User: The target is a BRCT domain-containing protein from Emticicia: MNNTEQLKQDMDKFLLDLGINNIFDKELYGSLKDTIVITLNKQTADEEFKTIVRDGLSQAKILISGHISSKNDFWIEDIENGYLAGKVLEIDSILEQI

The starting antibody Fv has heavy (HC) and light (LC) chains, each numbered sequentially: VH: QVQLQQSGAELVRPGTSVKVSCKASGYTYDKDNVEWIKQRPGQGLEWIGVIIPVKDKTNYNEKFRVKATLTADKSSSTAYMQLSSLTSDDSAVYFCARNFPEYWGQGTLVTVSA VL: DIVMTQAAPSVPVTPGESVSISCRSSKSLAYGEGIYFLFWFLQRPGQSPQVLIYRVSSRASGVPDRFSGSGSGTAFTLRISRVEAEDVGVYYCMQYHGQLATFGSGTRLEIK

Predicted structure:
Amino acid sequence: MNNTEQLKQDMDKFLLDLGINNIFDKELYGSLKDTIVITLNKQTADEEFKTIVRDGLSQAKILISGHISSKNDFWIEDIENGYLAGKVLEIDSILEQI
Amino acid sequence: QVQLQQSGAELVRPGTSVKVSCKASGYTYDKDNVEWIKQRPGQGLEWIGVIIPVKDKTNYNEKFRVKATLTADKSSSTAYMQLSSLTSDDSAVYFCARNFPEYWGQGTLVTVSA
Amino acid sequence: DIVMTQAAPSVPVTPGESVSISCRSSKSLAYGEGIYFLFWFLQRPGQSPQVLIYRVSSRASGVPDRFSGSGSGTAFTLRISRVEAEDVGVYYCMQYHGQLATFGSGTRLEIK
């Protein structure tokens, strides 16, 4: 399995957890973020890689923002402590580099 | 490797209760929502509800809110579904699922018979 | 109440041919704008359901590329190309929204 295939699998799992399982997987997010940032800094990302990242992180931003605005009971602690808003800002920063 | 093992078949009388278990291995429990699904003989799938052990929360299909009670034991990585006030309509195979919809148990047949 | 409808209760197919299975929801249920947690499952005789497709079009690990999903709004489709005998079973769509899941009625795929 190449790096792009692994990226897609990890992104799909992260989005599934975020959207329907009510989980922000901090370890998986950290691994995704590190992989993305390193690849972009080395300027080795091809268009397939960039497409997966753009699509995946854009979906993550939409999902997180929806959780914040709905004040969902499963997320209320992470909303009140600013964790989710902080992640939206991190995601925006990465998306600007693409 | 994730494996889900459900408790064995149950033959029970109307008006009683039954408790089905779902034990996982190869998984950390704190990330593991457990979904429950009903399938009557020769019929389709019905979602019963979900338990979120990490947040100590449950959510039910309104049809099952009174019928089913979902619980979990974090120390044993086991989730439970209790069905109360059993009738013949409750005769079905009941599945658990974790990391929904990826991992499914083998199903537990519950037969309600006078 | 959300209803997921699979209009065809069964579909006969000749091995090697292609088939499409339809699923409609009674209303559009997107997360944000344009994100649907719409799934397709196969239940083979005597077995537990197996997920084939996540989020409309993303194939689950190990699922052959002859399975594909599409759709948006209220209408979704599973396409199976080059159908094989092992594809026999009942296909369910399911949409998860608002912490509730709703399965479609199922479509049985039968080999002629």

All structures and outcomes here are computed predictions rather than measurements. What does alanine in place of HC Val54 do?

Expert: Predicted binding is improved, and this becomes the parent sequence. Neither side chain keeps a consistent contact with the target, so the cause is unclear. Elsewhere, HC Lys31 settles against target Asp25, but two like-charged pairs also draw close.

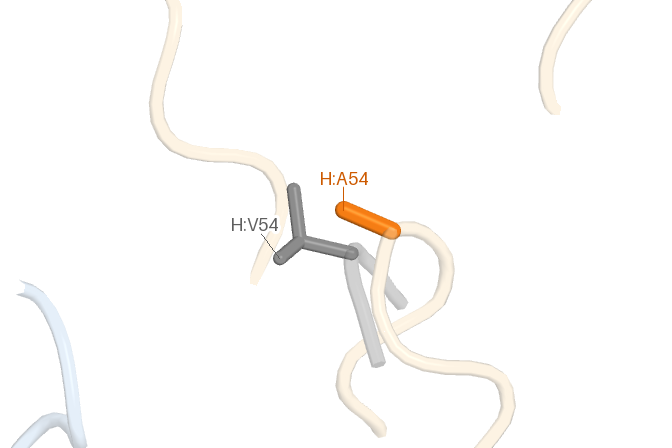
Alanine (orange) in place of HC Val54 (gray), with no target residue (blue in other close-ups) near enough to show. The close-ups each come from a single predicted structure, whose polar contacts are dashed; only those that persist from model to model count as bonds in the text.

User: What about aspartate in place of both HC Lys57 and LC His97?

Expert: The modelled interaction gets much weaker, so the parent sequence stays. HC position 57 loses target Asp73 and Phe74, LC Asp97 only grazes target Ile20, and the antibody shifts position. Repulsion between HC Asp57 and target Asp73 may contribute.

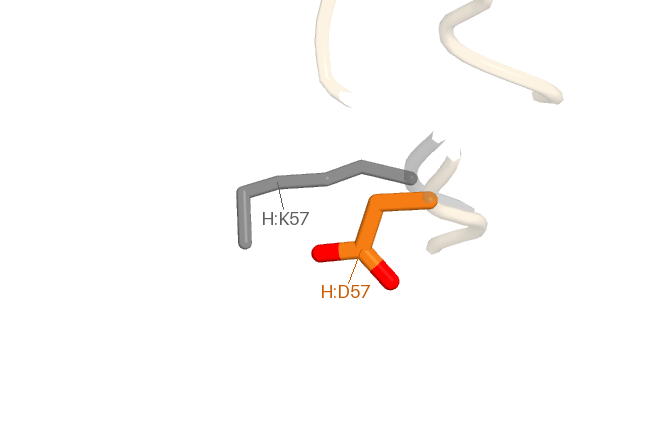
Aspartate in place of HC Lys57, with the old binder overlaid on the new pose and no target residue nearby.

User: And tyrosine in place of LC Gly32, with tryptophan in place of LC Tyr96?

Expert: The predicted effect is positive, and both substitutions carry forward. Where glycine only brushed target Ile62, the CDR-L1 tyrosine lies against target Leu63, Gly66 and His67, hydrogen-bonding to His67 and Ser70. LC Trp96 still touches target Ile20 but loses a hydrogen bond to its backbone. Covering more helix plausibly helps, though neither substitution is isolated.

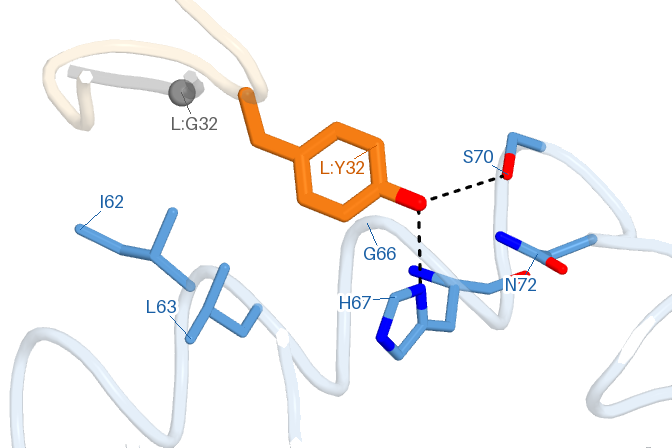
Tyrosine in place of LC Gly32, beside target Leu63, Gly66, His67 and Ser70.

User: How do arginine in place of LC Tyr31 and tryptophan in place of LC Tyr54 fare?

Expert: Predicted binding is about unchanged, and neither is kept. The arginine loses tyrosine's packing and its hydrogen bond to the target's Gly19 backbone. The framework tryptophan reaches beyond target Leu16 to Asp12 and Lys13. These changes may cancel, or each may matter little.

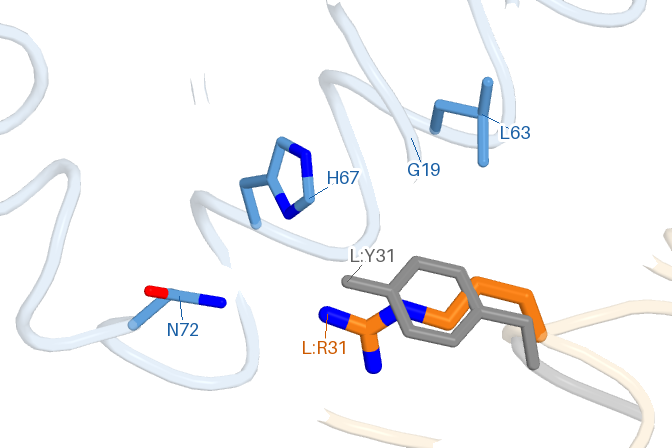
Arginine in place of LC Tyr31, near target Gly19, Leu63 and His67.

User: What about leucine in place of HC Phe100 and threonine in place of LC Ser58?

Expert: This step is predicted to weaken binding and is dropped. In CDR-H3, leucine meets target Leu16, Ile20 and Asn21, but the backbone hydrogen bond to Asn21 disappears. The threonine hardly reaches the target. HC Lys31 also loses salt bridges to target Asp17 and Asp25, so the added packing may not repay the polar losses.

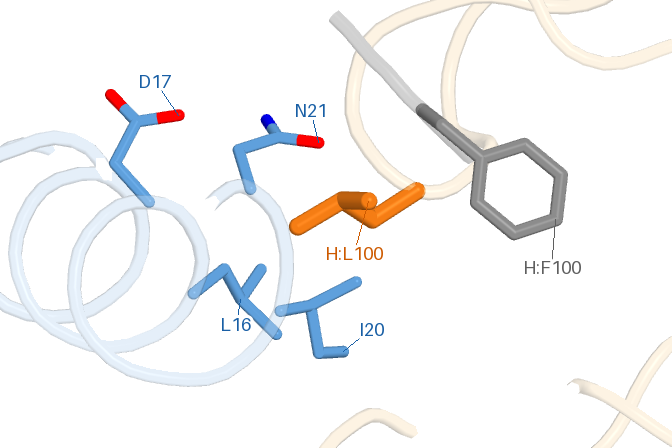
Leucine in place of HC Phe100, near target Leu16, Ile20 and Asn21.

User: And tyrosine in place of HC Ile52, with valine in place of LC Tyr32?

Expert: Predicted binding is reduced, so the parent sequence stands. HC Tyr52 keeps contact with target Phe74 and adds hydrogen bonds to Asn21 and Asn22. LC Val32, however, reaches only target Ile62, giving up the ring's packing and hydrogen bonds, which may be the greater effect.

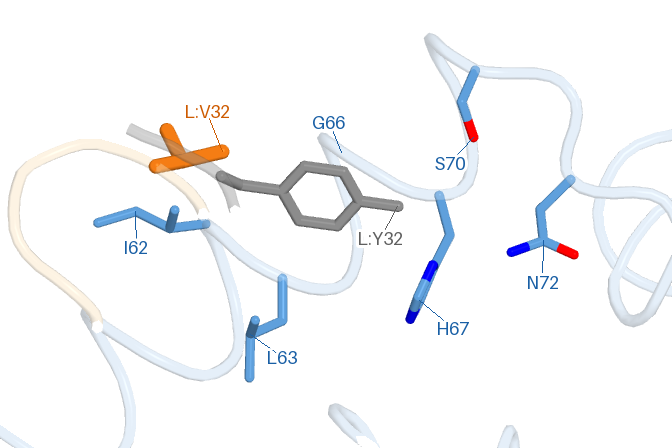
Valine in place of LC Tyr32, near target Ile62, Leu63 and His67.

User: What follows from glutamate in place of HC Lys31 and asparagine in place of HC Lys57?

Expert: The predicted effect is negative, and both are discarded. HC position 31 loses its salt bridges to target Asp17 and Asp25, while HC position 57 leaves target Phe74. Glutamate probably suits those acidic neighbours poorly, though either substitution could be responsible.

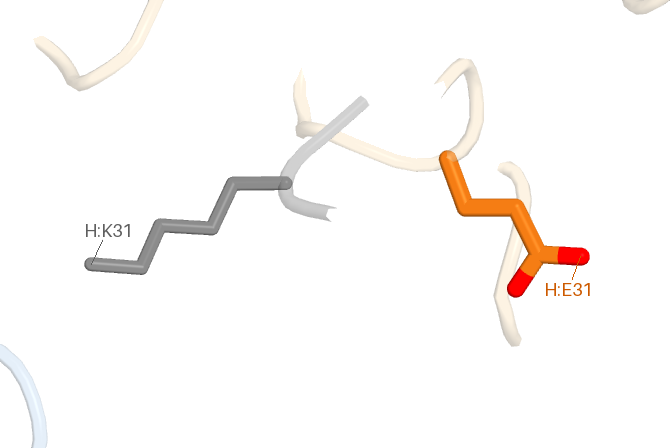
Glutamate in place of HC Lys31, with the old binder overlaid on the new pose and no target residue nearby.

User: How about phenylalanine in place of HC Pro101 and glycine in place of LC Ser58?

Expert: The modelled interaction holds roughly steady, and the parent sequence remains. Proline's contact with target Leu16 goes, as does serine's faint touch on target Asp12. HC Phe100 now rests against that leucine, perhaps compensating.

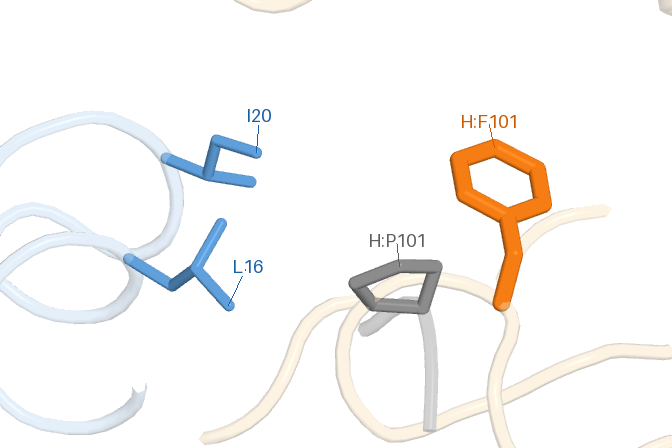
Phenylalanine in place of HC Pro101, with target Leu16 and Ile20.

User: And tyrosine in place of HC Glu102, again with glycine in place of LC Ser58?

Expert: Predicted binding is sharply reduced, so neither carries forward. Glutamate lightly touched target Lys13, whereas tyrosine skims target Leu16, which HC Pro101 no longer contacts. The glycine also appeared in the previous, neutral step, making tyrosine the likelier cause. Losing a negative charge near the lysine may matter, but such faint contacts hardly explain the size of the drop.

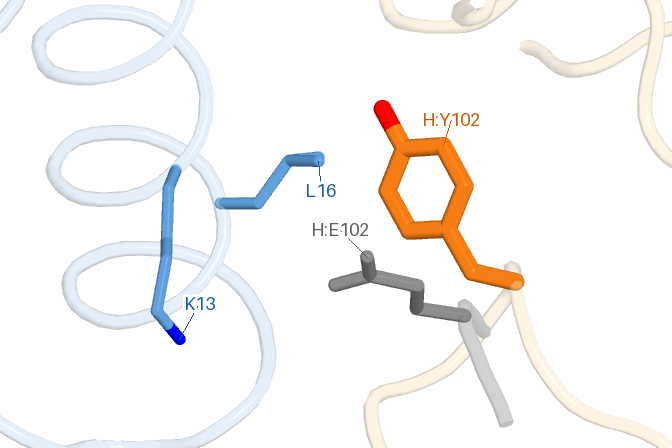
Tyrosine in place of HC Glu102, near target Lys13 and Leu16.

User: What if phenylalanine in place of LC Tyr31 accompanies glycine in place of LC Ser58?

Expert: The predicted effect is about neutral, and the pair is not adopted. The ring still lies against target Gly19, Leu63 and His67, while the glycine makes no lasting contact. The lost hydroxyl's bond to the target's Gly19 backbone appears dispensable.

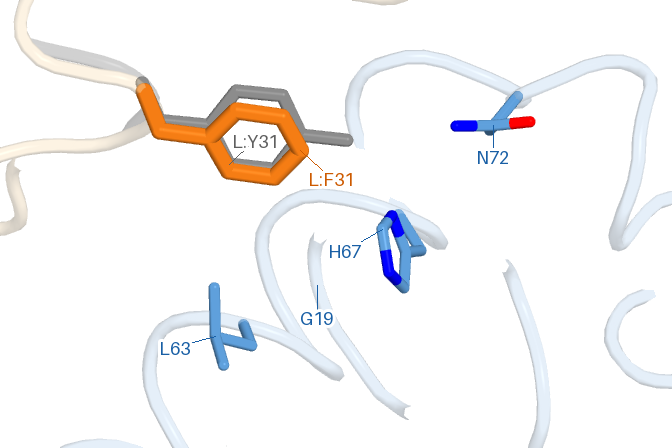
Phenylalanine in place of LC Tyr31, beside target Gly19, Leu63 and His67.

User: What about isoleucine in place of HC Phe100 and phenylalanine in place of LC Tyr32?

Expert: The modelled interaction gets weaker, leaving the parent sequence as it is. HC Ile100 touches target Leu16 but loses the backbone hydrogen bond to Asn21. LC Phe32 preserves the ring's packing but has no hydroxyl for target His67 and Ser70. Either loss could account for this.

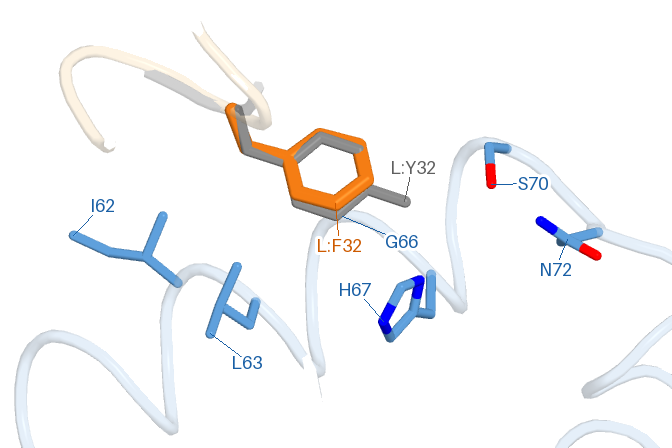
Phenylalanine in place of LC Tyr32, near target Leu63, Gly66, His67 and Ser70.

User: And aspartate in place of HC Ile52, with tyrosine in place of LC Phe37?

Expert: The predicted effect is strongly negative, and both are dropped. HC Asp52 loses isoleucine's contact with target Phe74. LC Tyr37 stays against target Gly19, Ile20 and Leu63 and adds a hydrogen bond to the Leu15 backbone. Placing polar groups on these hydrophobic surfaces may cost more than that bond returns.

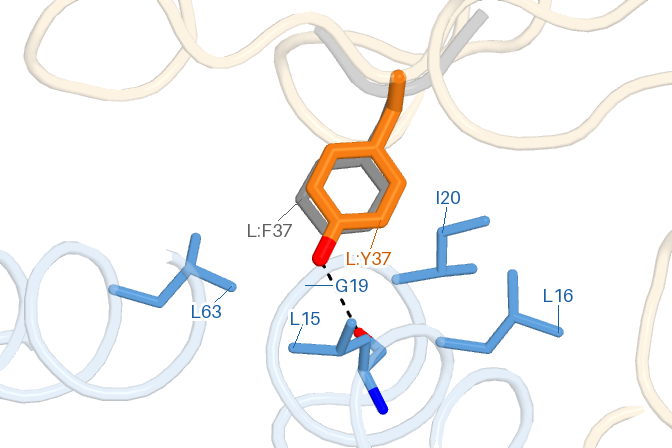
Tyrosine in place of LC Phe37, among target Leu15, Gly19, Ile20 and Leu63.

User: How do glycine in place of HC Pro101 and alanine in place of LC Tyr31 fare?

Expert: They are predicted to strengthen binding, and both enter the parent sequence. Glycine gives up target Leu16, and alanine retains only a light touch on target Leu63. Meanwhile, HC Phe100 settles onto target Leu16 and HC Asn99 hydrogen-bonds to target Lys13, although HC Lys31 loses its salt bridges. The smaller residues may let their neighbours fit better.

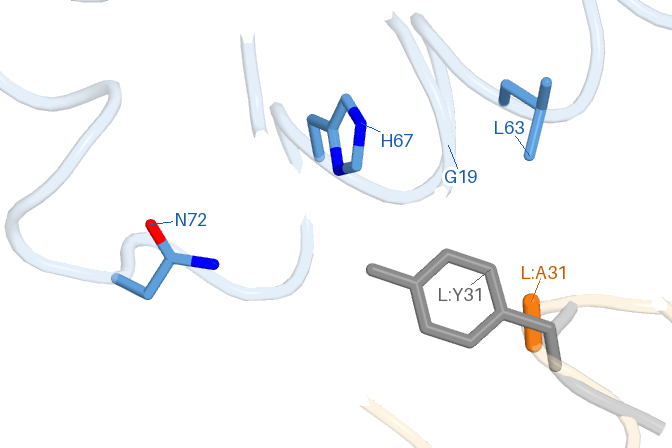
Alanine in place of LC Tyr31, near target Gly19, Leu63 and His67.

User: What about glycine in place of HC Asp32 and alanine in place of HC Phe100?

Expert: Predicted binding is greatly reduced, so neither is retained. Glycine removes a salt bridge to target Lys13. Alanine only grazes target Ile20, where phenylalanine covered Leu16, Ile20 and Asn21. Both losses plausibly contribute.

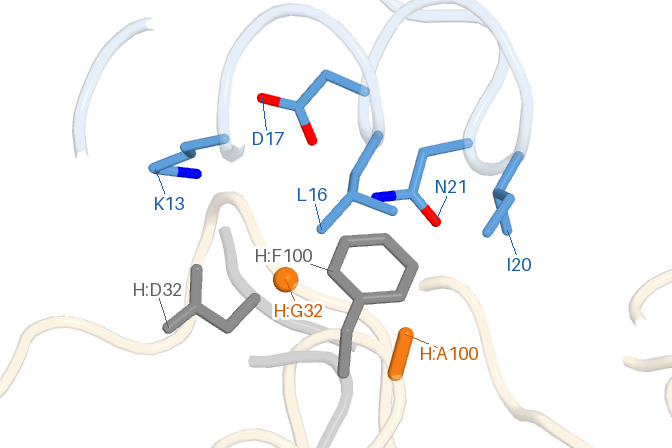
Alanine in place of HC Phe100 and glycine in place of HC Asp32, near target Lys13, Leu16, Ile20 and Asn21.

User: And leucine in place of LC Phe39?

Expert: The modelled interaction gets weaker, and phenylalanine stays. Its ring reaches target Leu16 and Ile20, while leucine holds neither. This lone substitution suggests that the position needs reach as well as hydrophobicity.

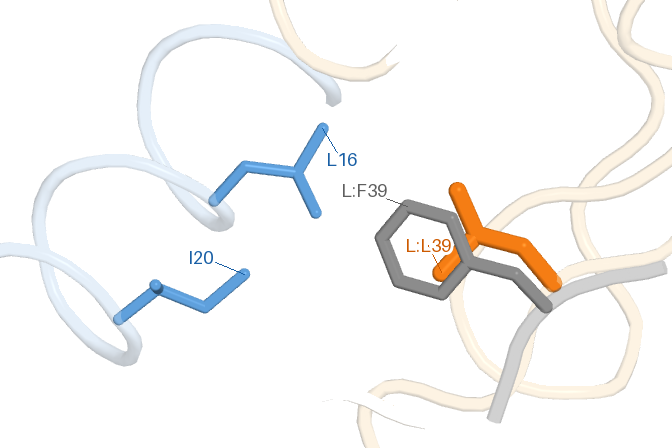
Leucine in place of LC Phe39, with target Leu16 and Ile20.

User: Which design is best overall?

Expert: It has alanine in place of HC Val54, glycine in place of HC Pro101, alanine in place of LC Tyr31, tyrosine in place of LC Gly32 and tryptophan in place of LC Tyr96. Its interface is confidently modelled, and predicted binding is greatly improved over the start: VH: QVQLQQSGAELVRPGTSVKVSCKASGYTYDKDNVEWIKQRPGQGLEWIGVIIPAKDKTNYNEKFRVKATLTADKSSSTAYMQLSSLTSDDSAVYFCARNFGEYWGQGTLVTVSA VL: DIVMTQAAPSVPVTPGESVSISCRSSKSLAAYEGIYFLFWFLQRPGQSPQVLIYRVSSRASGVPDRFSGSGSGTAFTLRISRVEAEDVGVYYCMQWHGQLATFGSGTRLEIK

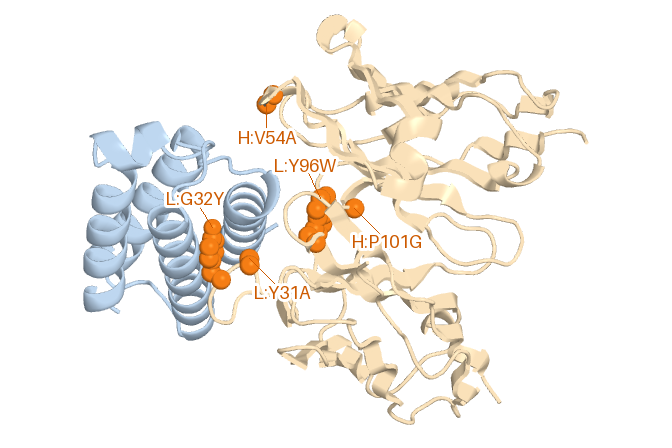
The final complex, with the target pale blue, the binder pale orange and the substituted side chains as orange spheres.

User: What does this target want from a binder?

Expert: The predictions favor aromatic rings over the target's helical patch of Leu16, Ile20 and Leu63, supplied by HC Phe100 and LC Phe37, Phe39 and Trp96. They also favor a ring with a hydroxyl at LC position 32, beside target His67. Complementary charges border the patch, with HC Asp32 meeting target Lys13 and LC Arg55 meeting target Asp12. Small residues suit HC position 54 and, as a pair, HC 101 and LC 31.

The predictions disfavor shrinking LC Phe39. With less certainty, because those substitutions came in pairs, they also disfavor replacing HC Phe100, HC Asp32, HC Glu102 or LC Tyr32, adding a hydroxyl to LC Phe37, and putting acidic side chains at HC positions 31, 52 or 57.